Mutating an antibody Fv against a bacterial toxin

The target is a toxin from Alphaproteobacteria, possibly a single domain of it: MAEYRLSERTRADLIDIYDFTESRFGKYQAEAYYAGLIRSFGLLADFPLIGQQVDELAAGYRRFRFQSHLIFYTVQPDHVEIRAILHGAQDIRPQLFD

The starting Fv has a heavy chain (HC) and a light chain (LC), each numbered sequentially: VH: EVQLVESGGGLVQPGGSLRLSCAASGFTVSKYNMSWVRQAPGKGLEWVSLIAKSGYNKYYADSVKGRFTISRDNSKNTLYLQMNSLRAEDTAVYYCAREEELEGKSAFGVWGQGTLVTVSS VL: DIQMTQSPSSLSASVGDRVTITCQASQDVDRILNWYQQKPGKAPKLLIYDASKLHTGVPSRFSGSGSGTDFTFTISSLQPEDIATYYCQQGSAFPFTFGQGTKVEIK

Here is the predicted structure of the unmutated complex.
Amino acid sequence: MAEYRLSERTRADLIDIYDFTESRFGKYQAEAYYAGLIRSFGLLADFPLIGQQVDELAAGYRRFRFQSHLIFYTVQPDHVEIRAILHGAQDIRPQLFD
Amino acid sequence: EVQLVESGGGLVQPGGSLRLSCAASGFTVSKYNMSWVRQAPGKGLEWVSLIAKSGYNKYYADSVKGRFTISRDNSKNTLYLQMNSLRAEDTAVYYCAREEELEGKSAFGVWGQGTLVTVSS
Amino acid sequence: DIQMTQSPSSLSASVGDRVTITCQASQDVDRILNWYQQKPGKAPKLLIYDASKLHTGVPSRFSGSGSGTDFTFTISSLQPEDIATYYCQQGSAFPFTFGQGTKVEIK
């Protein structure tokens, strides 16, 4: 059975996204967006190679889009590791992944 | 009393660098989303950057992305803006602002007095 | 980017007059629209948030209305201390954007 794990950075990203969405659009929208992200992690666990390779940002990283956010992850022998969830308004460059 | 105080502004040549500071008092800076907002002389307000509560998520206007870096030192309760590759159009008064959560809604409710940055040959 | 267009750019009115400023967004911003007052040489001050809610300590002569793309800010009875530039601001999407400002003067 395929599985995913969340990095400490990703857990913080989820909190920030929920807080932002709730404070602007309300609890229902925040919960729906959160559920969509969780469903995407499940998809990545089932299909680890579906995301675009982005080795130029960080070796071994793949990227998958969910609405306004990009999910960054790596493929491990027995799971996918969700590394970050970044918005397009962020300065996405290699130093972010050190 | 809740207060924000900017410092570090000054005269700098194009291509130069400057670091702005925003000292917060009366609240814990890491419990709020914090922004920089600038205003060119005689012009309107322009949002520049925001750092989220976690400190991991940092957002930028396209005009400054790649040149400016927002950061925070929680032990000093201070927000920073590192400005590199400065251009004449970066000349402005720079304000730091705290994002309020007012009955579950967001707005910039606390502002500093601003610090002037002048980029000129 | 969501552009915010204010109208008028400036106005003059007498003490006691009703003043109305409009703000139009280029895209739907729901009710995530704020109004700020800025006096010469000072930082902006939040007046209204969520399109229509008064911030603490703001006089009741100030009001706001609207949703989606069309918003209105009103001063029901202009006072001398209301001489300022007023800005609308959307917080719905990055980058956050302000209107160009409306300068209000006393005749």
């Amino acid at each position: 059975m395929a599985e995913y794990r969340l990095s400490e950075r990703t857990r913080a990203d989820l909190i920030d996204i929920y807080d932002f969405t709730e404070s602007r659009f309300g609890k229902y929208q925040a919960e729906a967006y959160y559920a969509g992200l969780i469903r995407s992690f499940g998809l990545l666990a089932d299909f680890p190679l579906i995301g675009q390779q982005v080795d130029e940002l960080a070796a071994g990283y793949r990227r998958f889009r969910f609405q306004s956010h990009l999910i960054f992850y790596t493929v491990q022998p027995d799971h996918v590791e969700i590394r970050a969830i970044l918005h397009g308004a962020q300065d996405i460059r290699p130093q972010l992944f050190d | 009393e809740v207060q924000l105080v900017e410092s570090g502004g000054g005269l700098v040549q194009p291509g130069g660098s400057l670091r702005l500071s925003c000292a917060a008092s009366g609240f814990t800076v890491s419990k709020y989303n914090m922004s920089w907002v600038r205003q060119a002389p005689g012009k309107g307000l322009e949002w520049v950057s925001l750092i989220a509560k976690s400190g991991y998520n940092k957002y930028y206007a396209d005009s400054v992305k790649g040149r400016f870096t927002i950061s925070r030192d929680n032990s000093k309760n201070t927000l920073y803006l590192q400005m590199n590759s400065l251009r004449a159009e970066d000349t402005a008064v720079y304000y730091c602002a705290r994002e309020e959560e007012l009955e579950g809604k967001s707005a910039f409710g606390v502002w500093g007095q601003g610090t002037l940055v002048t980029v000129s040959s | 980017d969501i552009q915010m267009t204010q109208s008028p750019s400036s106005l003059s009115a007498s003490v006691g007059d009703r003043v109305t400023i409009t703000c139009q967004a280029s895209q739907d911003v729901d009710r995530i629209l704020n109004w700020y007052q800025q006096k010469p040489g000072k930082a902006p001050k939040l007046l209204i948030y969520d399109a229509s809610k008064l911030h603490t300590g703001v006089p009741s002569r100030f009001s706001g209305s609207g949703s989606g793309t069309d918003f209105t800010f009103t001063i029901s009875s202009l006072q001398p201390e209301d001489i300022a530039t007023y800005y609308c601001q959307q917080g719905s999407a990055f980058p956050f954007t302000f209107g160009q400002g409306t300068k209000v003067e006393i005749k």

Every structure and outcome here comes from computed predictions, not from measurement.

Q: Step 1 puts phenylalanine in place of HC Ser106, which hydrogen-bonds to target Ser23 and Arg24, and threonine in place of LC Ser92, which grazes target Phe20 and Phe25. Should I expect this to boost binding?

A: No, expect no change. HC Phe106 rests against target Arg24, while LC Thr92 makes only glancing contact. The new packing may offset the lost hydrogen bonds. The starting design remains the baseline, which changes only when a step improves on it.

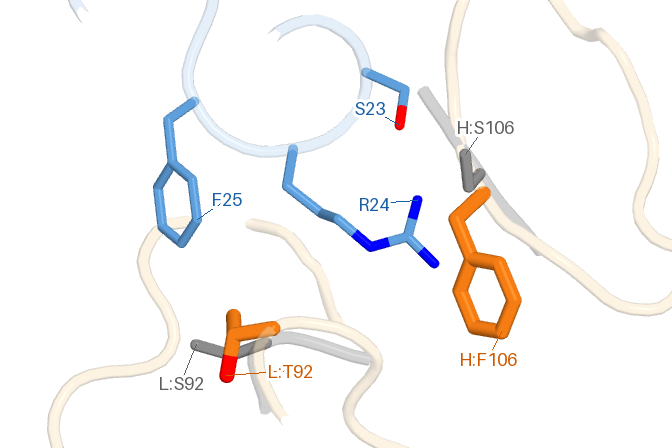
Phenylalanine in place of HC Ser106 and threonine in place of LC Ser92, with old side chains gray, new ones orange, and target Ser23, Arg24 and Phe25 blue. Here and below, any dashes link polar atoms that lie close in one sampled model; the discussion ignores those that don't recur across predictions.

Q: Step 2 puts proline in place of HC Ser106, the partner of target Ser23 and Arg24, and valine in place of LC Phe96, which lies against target Phe20. Does this weaken binding?

A: Yes, predicted binding falls sharply. No reliable bound arrangement emerges, so contacts cannot explain why. Proline may distort the loop, or valine may be too short to cover target Phe20.

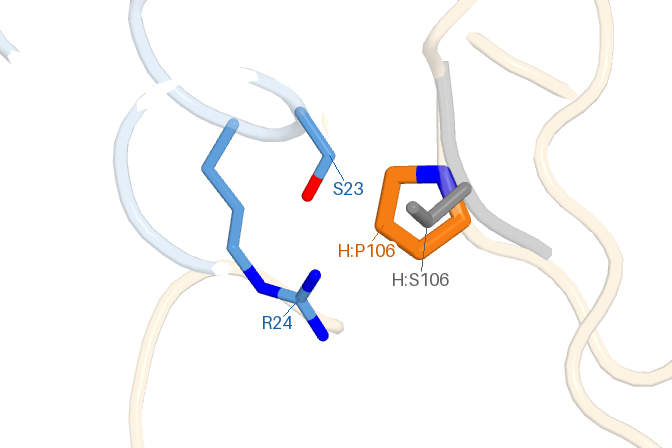
Proline in place of HC Ser106, with target Ser23 and Arg24.

Q: Step 3 puts serine in place of HC Tyr59, which contacts target His87, Ala89 and Gln90, and leucine in place of LC Ile32, which meets target Arg24 and Phe25. What does this do to affinity?

A: It lowers predicted affinity greatly, and the Fv's placement becomes uncertain. Losing the broad tyrosine ring is a plausible cause, though leucine's different branching could also matter.

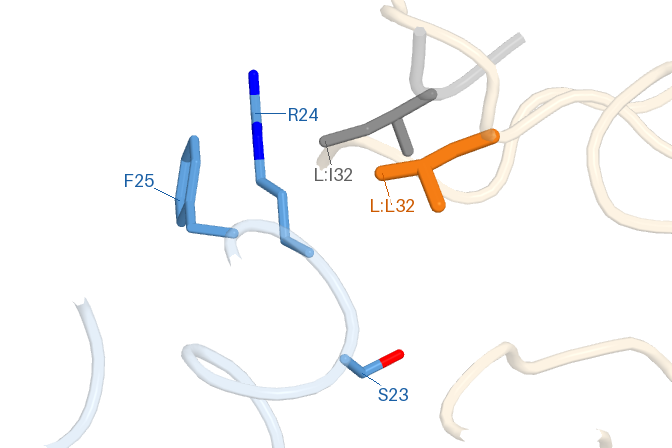
Leucine in place of LC Ile32, with target Ser23, Arg24 and Phe25.

Q: Step 4 puts glutamine in place of HC Asn33, which brushes target Asp19, and glutamate in place of LC Phe94, which sits against target Phe20, His87 and Ala89. Is this variant predicted to bind more strongly?

A: No, it is predicted to bind far more weakly, with no dependable structure to inspect. Burying a charge where an aromatic ring fitted is probably costly, but neither mutation is tested alone.

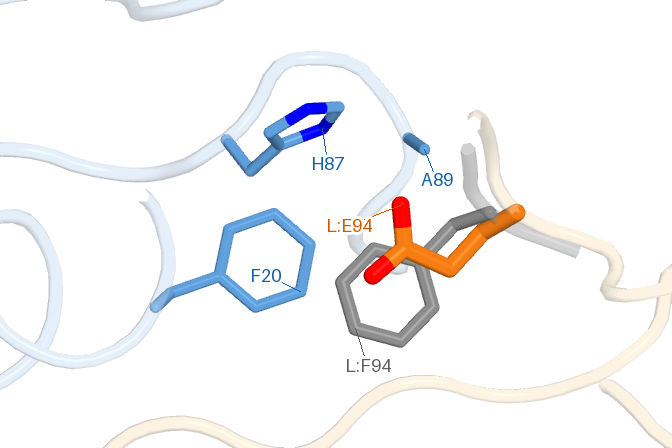
Glutamate in place of LC Phe94, with target Phe20, His87 and Ala89.

Q: Step 5 puts methionine in place of HC Ala52, a CDR-H2 residue resting on target Asp16. For binding, is this an upgrade or a downgrade?

A: A large predicted upgrade, and it becomes the baseline. HC Met52 keeps the contact with target Asp16 and also reaches target Phe20, suggesting that its flexible, nonpolar side chain fills space beside the ring. Nearby, HC Tyr59 gains a hydrogen bond to target Gln90, while HC Asn57 stops packing against that residue. HC Tyr60 loses its backbone bond to target Ala89 and its contact with target Asp91, apparently an affordable price.

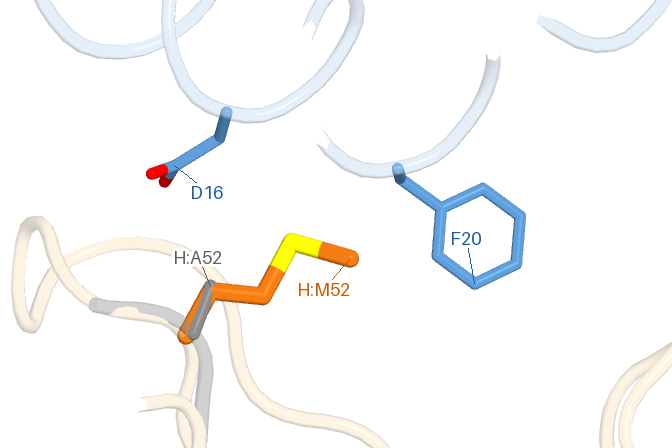
Methionine in place of HC Ala52, with target Asp16 and Phe20.

Q: Step 6 puts phenylalanine in place of LC Ser92, which skims target Phe25, and leucine in place of LC Phe94, which contacts target Phe20. Should I expect this to boost binding?

A: No, expect a steep decline. LC Phe92 meets target Phe25 and LC Leu94 still meets target Phe20, but LC Ile32 loses target Phe25 and HC Ser106 loses its bond to target Ser23. The added ring may displace its neighbours, or leucine may be a poor substitute for an aromatic partner.

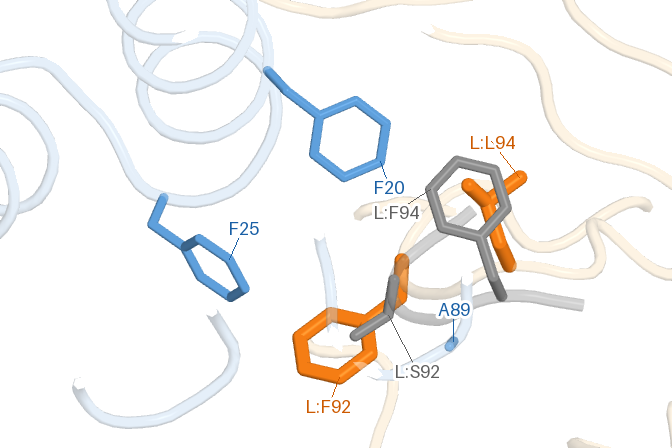
Phenylalanine in place of LC Ser92 and leucine in place of LC Phe94, with target Phe20, Phe25 and Ala89.

Q: Step 7 puts alanine in place of HC Ser54, whose backbone and hydroxyl hydrogen-bond to target Asp16, and tryptophan in place of HC Tyr59, which touches target His87 and bonds to target Gln90. Does this weaken binding?

A: Yes, modelled binding is much weaker, and the complex is too uncertain to read. Both mutations remove a hydrogen-bonding hydroxyl, and tryptophan adds bulk, so either could be responsible.

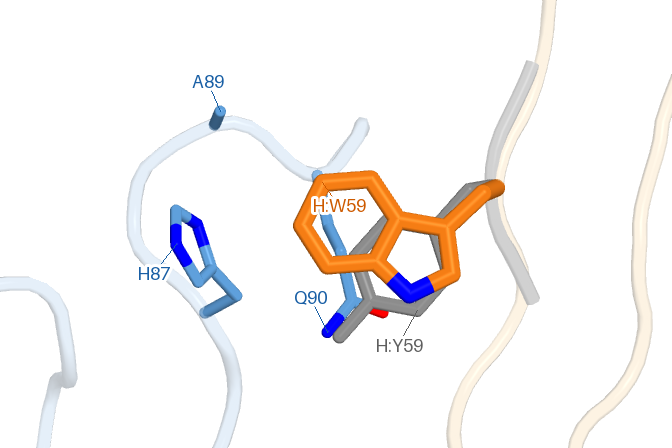
Tryptophan in place of HC Tyr59, with target His87, Ala89 and Gln90.

Q: Step 8 puts alanine in place of HC Ser106, which bonds to target Ser23 and Arg24, and valine in place of LC Ile32, which leans on target Arg24 and Phe25. What does this do to affinity?

A: It raises predicted affinity, and both mutations join the baseline. HC Ala106 forms a backbone-to-backbone hydrogen bond with target Ser23, while LC Val32 keeps only target Arg24. Smaller side chains may let CDR-H3 settle against the end of the target helix, although the credit cannot be divided between them.

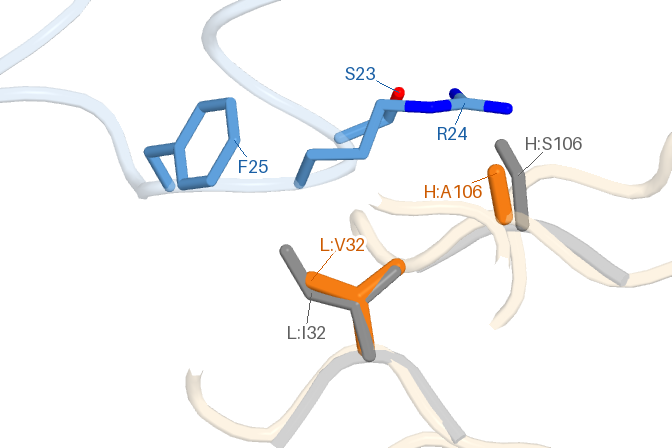
Alanine in place of HC Ser106 and valine in place of LC Ile32, with target Ser23, Arg24 and Phe25.

Q: Step 9, in CDR-L1, puts tryptophan in place of LC Asp30, which grazes target Phe25, and alanine in place of LC Val32, which contacts target Arg24. Is this variant predicted to bind more strongly?

A: No, far weaker binding is predicted. LC Trp30 lies against target Phe25, but LC Ala32 has no lasting contact and HC Ala106 loses its backbone bond to target Ser23. Alanine may be too small to support target Arg24, or tryptophan may shift the fit.

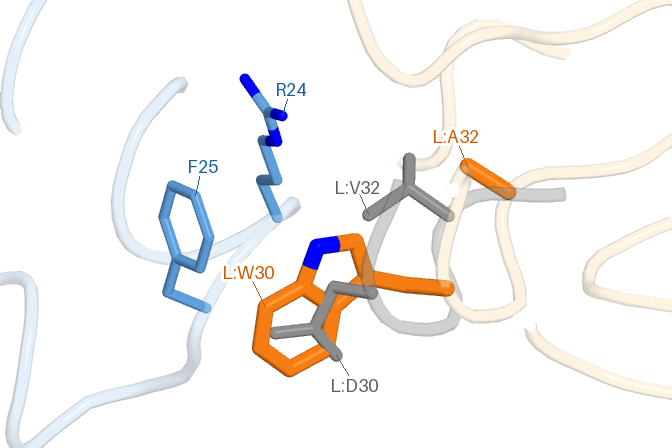
Tryptophan in place of LC Asp30 and alanine in place of LC Val32, with target Arg24 and Phe25.

Q: Step 10 puts glutamate in place of HC Tyr56, which covers target Arg9 and Ala12, and tyrosine in place of HC Lys105, which lightly touches target Ser23, Arg24 and Gly26. For binding, is this an upgrade or a downgrade?

A: A large predicted downgrade, leaving no trustworthy binding geometry. Glutamate gives up the ring's packing and may be repelled by nearby target Asp13, though the new tyrosine could share the blame.

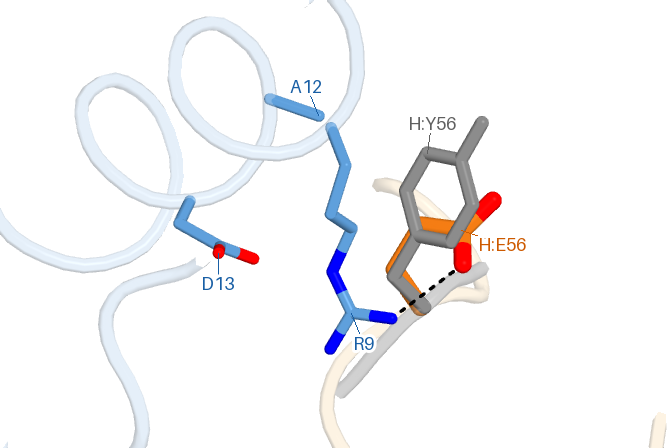
Glutamate in place of HC Tyr56, with target Arg9, Ala12 and Asp13.

Q: Step 11 puts leucine in place of HC Lys53, which forms a salt bridge with target Asp19, and arginine in place of HC Ser54, which hydrogen-bonds to target Asp16. Should I expect this to boost binding?

A: No, expect a large decline. HC Arg54 forms salt bridges with target Asp16 and Asp19 and touches target Ile15, while HC Tyr56 and Asn57 gain bonds to target Arg9. However, HC Leu53 disengages, HC Met52 loses target Phe20, and HC Tyr59 loses its bond to target Gln90. The new salt bridges seem not to repay a disturbed fit across CDR-H2.

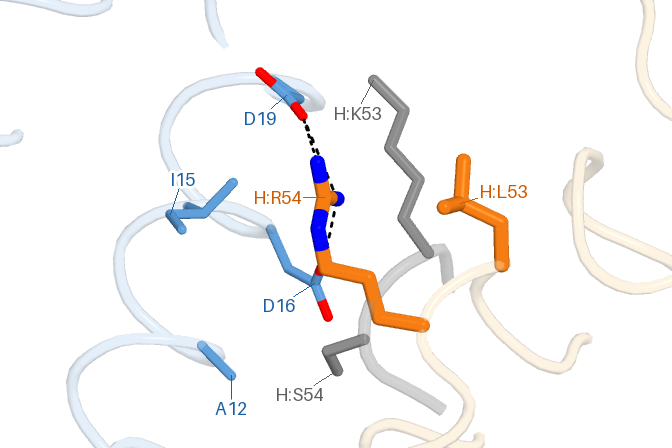
Leucine in place of HC Lys53 and arginine in place of HC Ser54, with target Ile15, Asp16 and Asp19.

Q: Step 12, in CDR-L3, puts threonine in place of LC Gly91, whose backbone bonds to target Arg24, and alanine in place of LC Ser92, which brushes target Phe25. Does this weaken binding?

A: No, it strengthens predicted binding, and both mutations enter the baseline. LC Thr91 preserves the backbone bond, and LC Ala92 and Val32 now both pack against target Phe25. A small nonpolar group probably suits that ring, and replacing glycine may steady the loop, but the two effects are not separated.

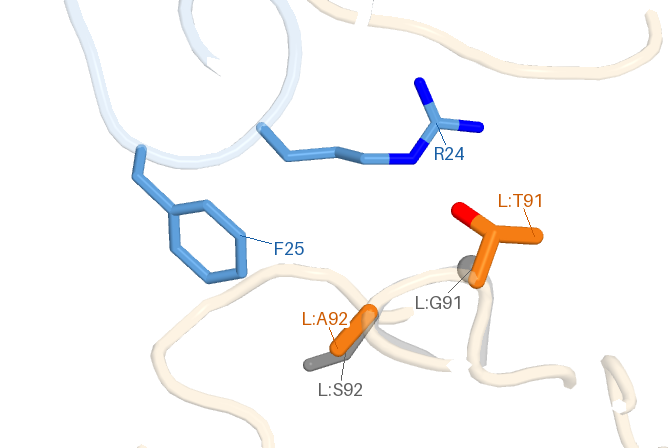
Threonine in place of LC Gly91 and alanine in place of LC Ser92, with target Arg24 and Phe25.

Q: Step 13 puts isoleucine in place of HC Asn57, which hydrogen-bonds to target Asp13, Asp16 and Gln90. What does this do to affinity?

A: It sharply lowers computed affinity, and the Fv no longer docks convincingly. This single mutation suggests that the amide's bonds matter: isoleucine is similar in size but cannot satisfy those polar partners.

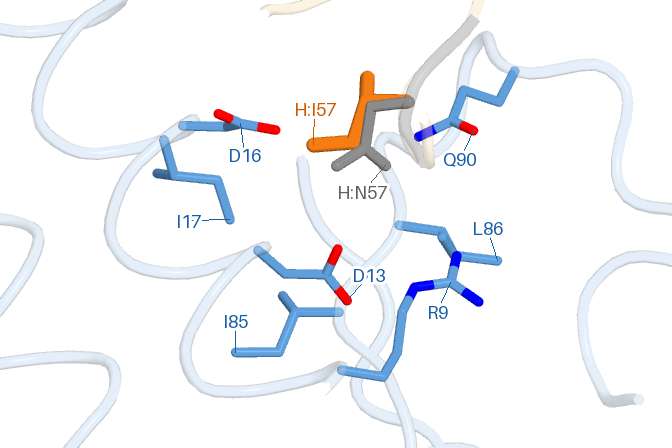
Isoleucine in place of HC Asn57, with target residues including Asp13, Asp16 and Gln90.

Q: Step 14 puts serine in place of HC Ala106, whose backbone bonds to target Ser23, and aspartate in place of LC Phe96, which rests on target Phe20. Is this variant predicted to bind more strongly?

A: No, it is expected to bind much more weakly. HC Ser106 keeps the backbone bond and adds a hydrogen bond to target Arg24, but LC Asp96 makes no stable contact. Since earlier baselines tolerate that serine, trading the ring for a charge is the likelier cause.

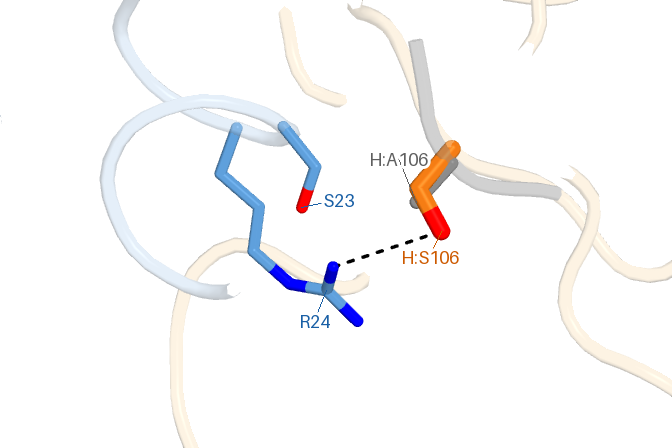
Serine in place of HC Ala106, with target Ser23 and Arg24.

Q: Step 15 puts proline in place of HC Glu99, the CDR-H3 residue that forms a salt bridge with target Arg24. For binding, is this an upgrade or a downgrade?

A: A large downgrade in the prediction. HC Pro99 loses hold of the target, and the backbone bond between HC Ala106 and target Ser23 disappears. A new backbone bond from LC Ala92 to target Arg24 does not compensate. Both lost charge pairing and an altered loop shape may contribute.

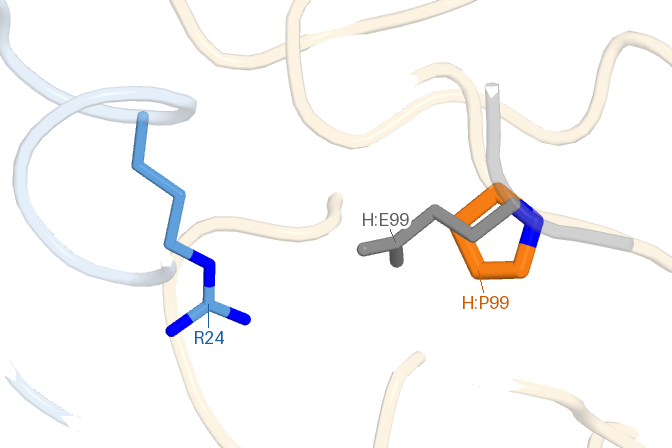
Proline in place of HC Glu99, with target Arg24.

Q: Step 16 puts aspartate in place of HC Ser54, which bonds to target Asp16, and proline in place of HC Ala106, whose backbone pairs with target Ser23. Should I expect this to boost binding?

A: No, expect a severe decline. Without a credible complex the reasons are tentative: aspartate would face another negative charge, while proline removes a backbone hydrogen-bond donor and restricts the loop.

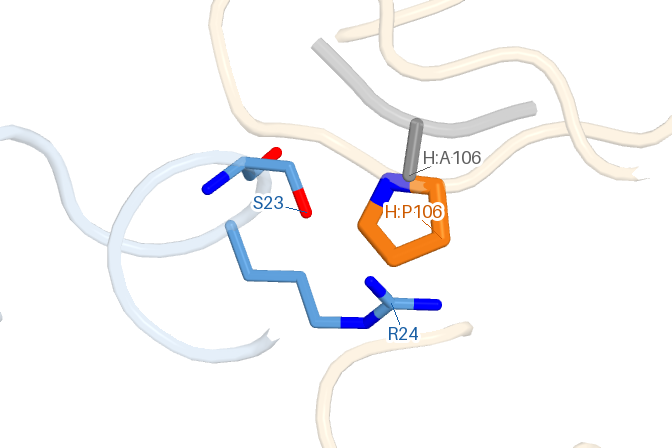
Proline in place of HC Ala106, laid onto the baseline's pose, with target Ser23 and Arg24.

The best design is the baseline from step 12, which has a confidently modelled interface and is predicted to bind far better than the start. It carries HC Met52 and Ala106 with LC Val32, Thr91 and Ala92: VH: EVQLVESGGGLVQPGGSLRLSCAASGFTVSKYNMSWVRQAPGKGLEWVSLIMKSGYNKYYADSVKGRFTISRDNSKNTLYLQMNSLRAEDTAVYYCAREEELEGKAAFGVWGQGTLVTVSS VL: DIQMTQSPSSLSASVGDRVTITCQASQDVDRVLNWYQQKPGKAPKLLIYDASKLHTGVPSRFSGSGSGTDFTFTISSLQPEDIATYYCQQTAAFPFTFGQGTKVEIK

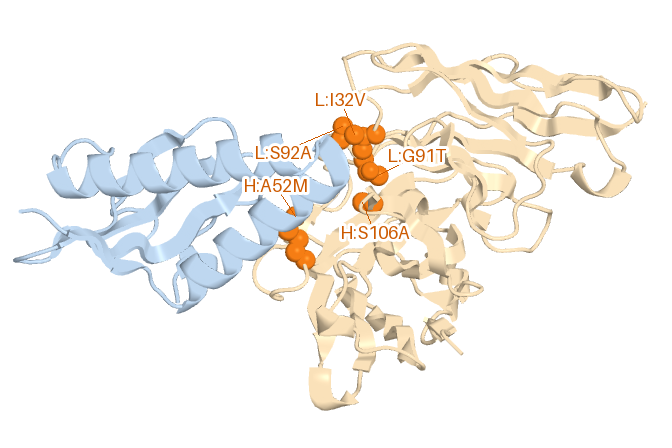
The whole final complex, with the target pale blue, the binder pale orange, and side chains that differ from the start as orange spheres.

Against this target, the predictions favor nonpolar cover for target Phe20, from methionine at HC 52 and aromatic rings at LC 94 and 96. They favor polar partners for target Asp13, Asp16 and Asp19, supplied by HC Asn57, Ser54 and Lys53 and flanked by the rings of HC Tyr56 and Tyr59. Around target Ser23, Arg24 and Phe25, they favor the salt bridge from HC Glu99, backbone bonds from HC Ala106 and LC Thr91, and compact nonpolar side chains at LC 32 and 92.

The predictions most directly disfavor isoleucine at HC 57 and proline at HC 99. Paired mutations argue, less certainly, against proline at HC 106, acids at HC 54 or in place of the interface rings, and bulky additions that win a contact while dislodging their neighbours.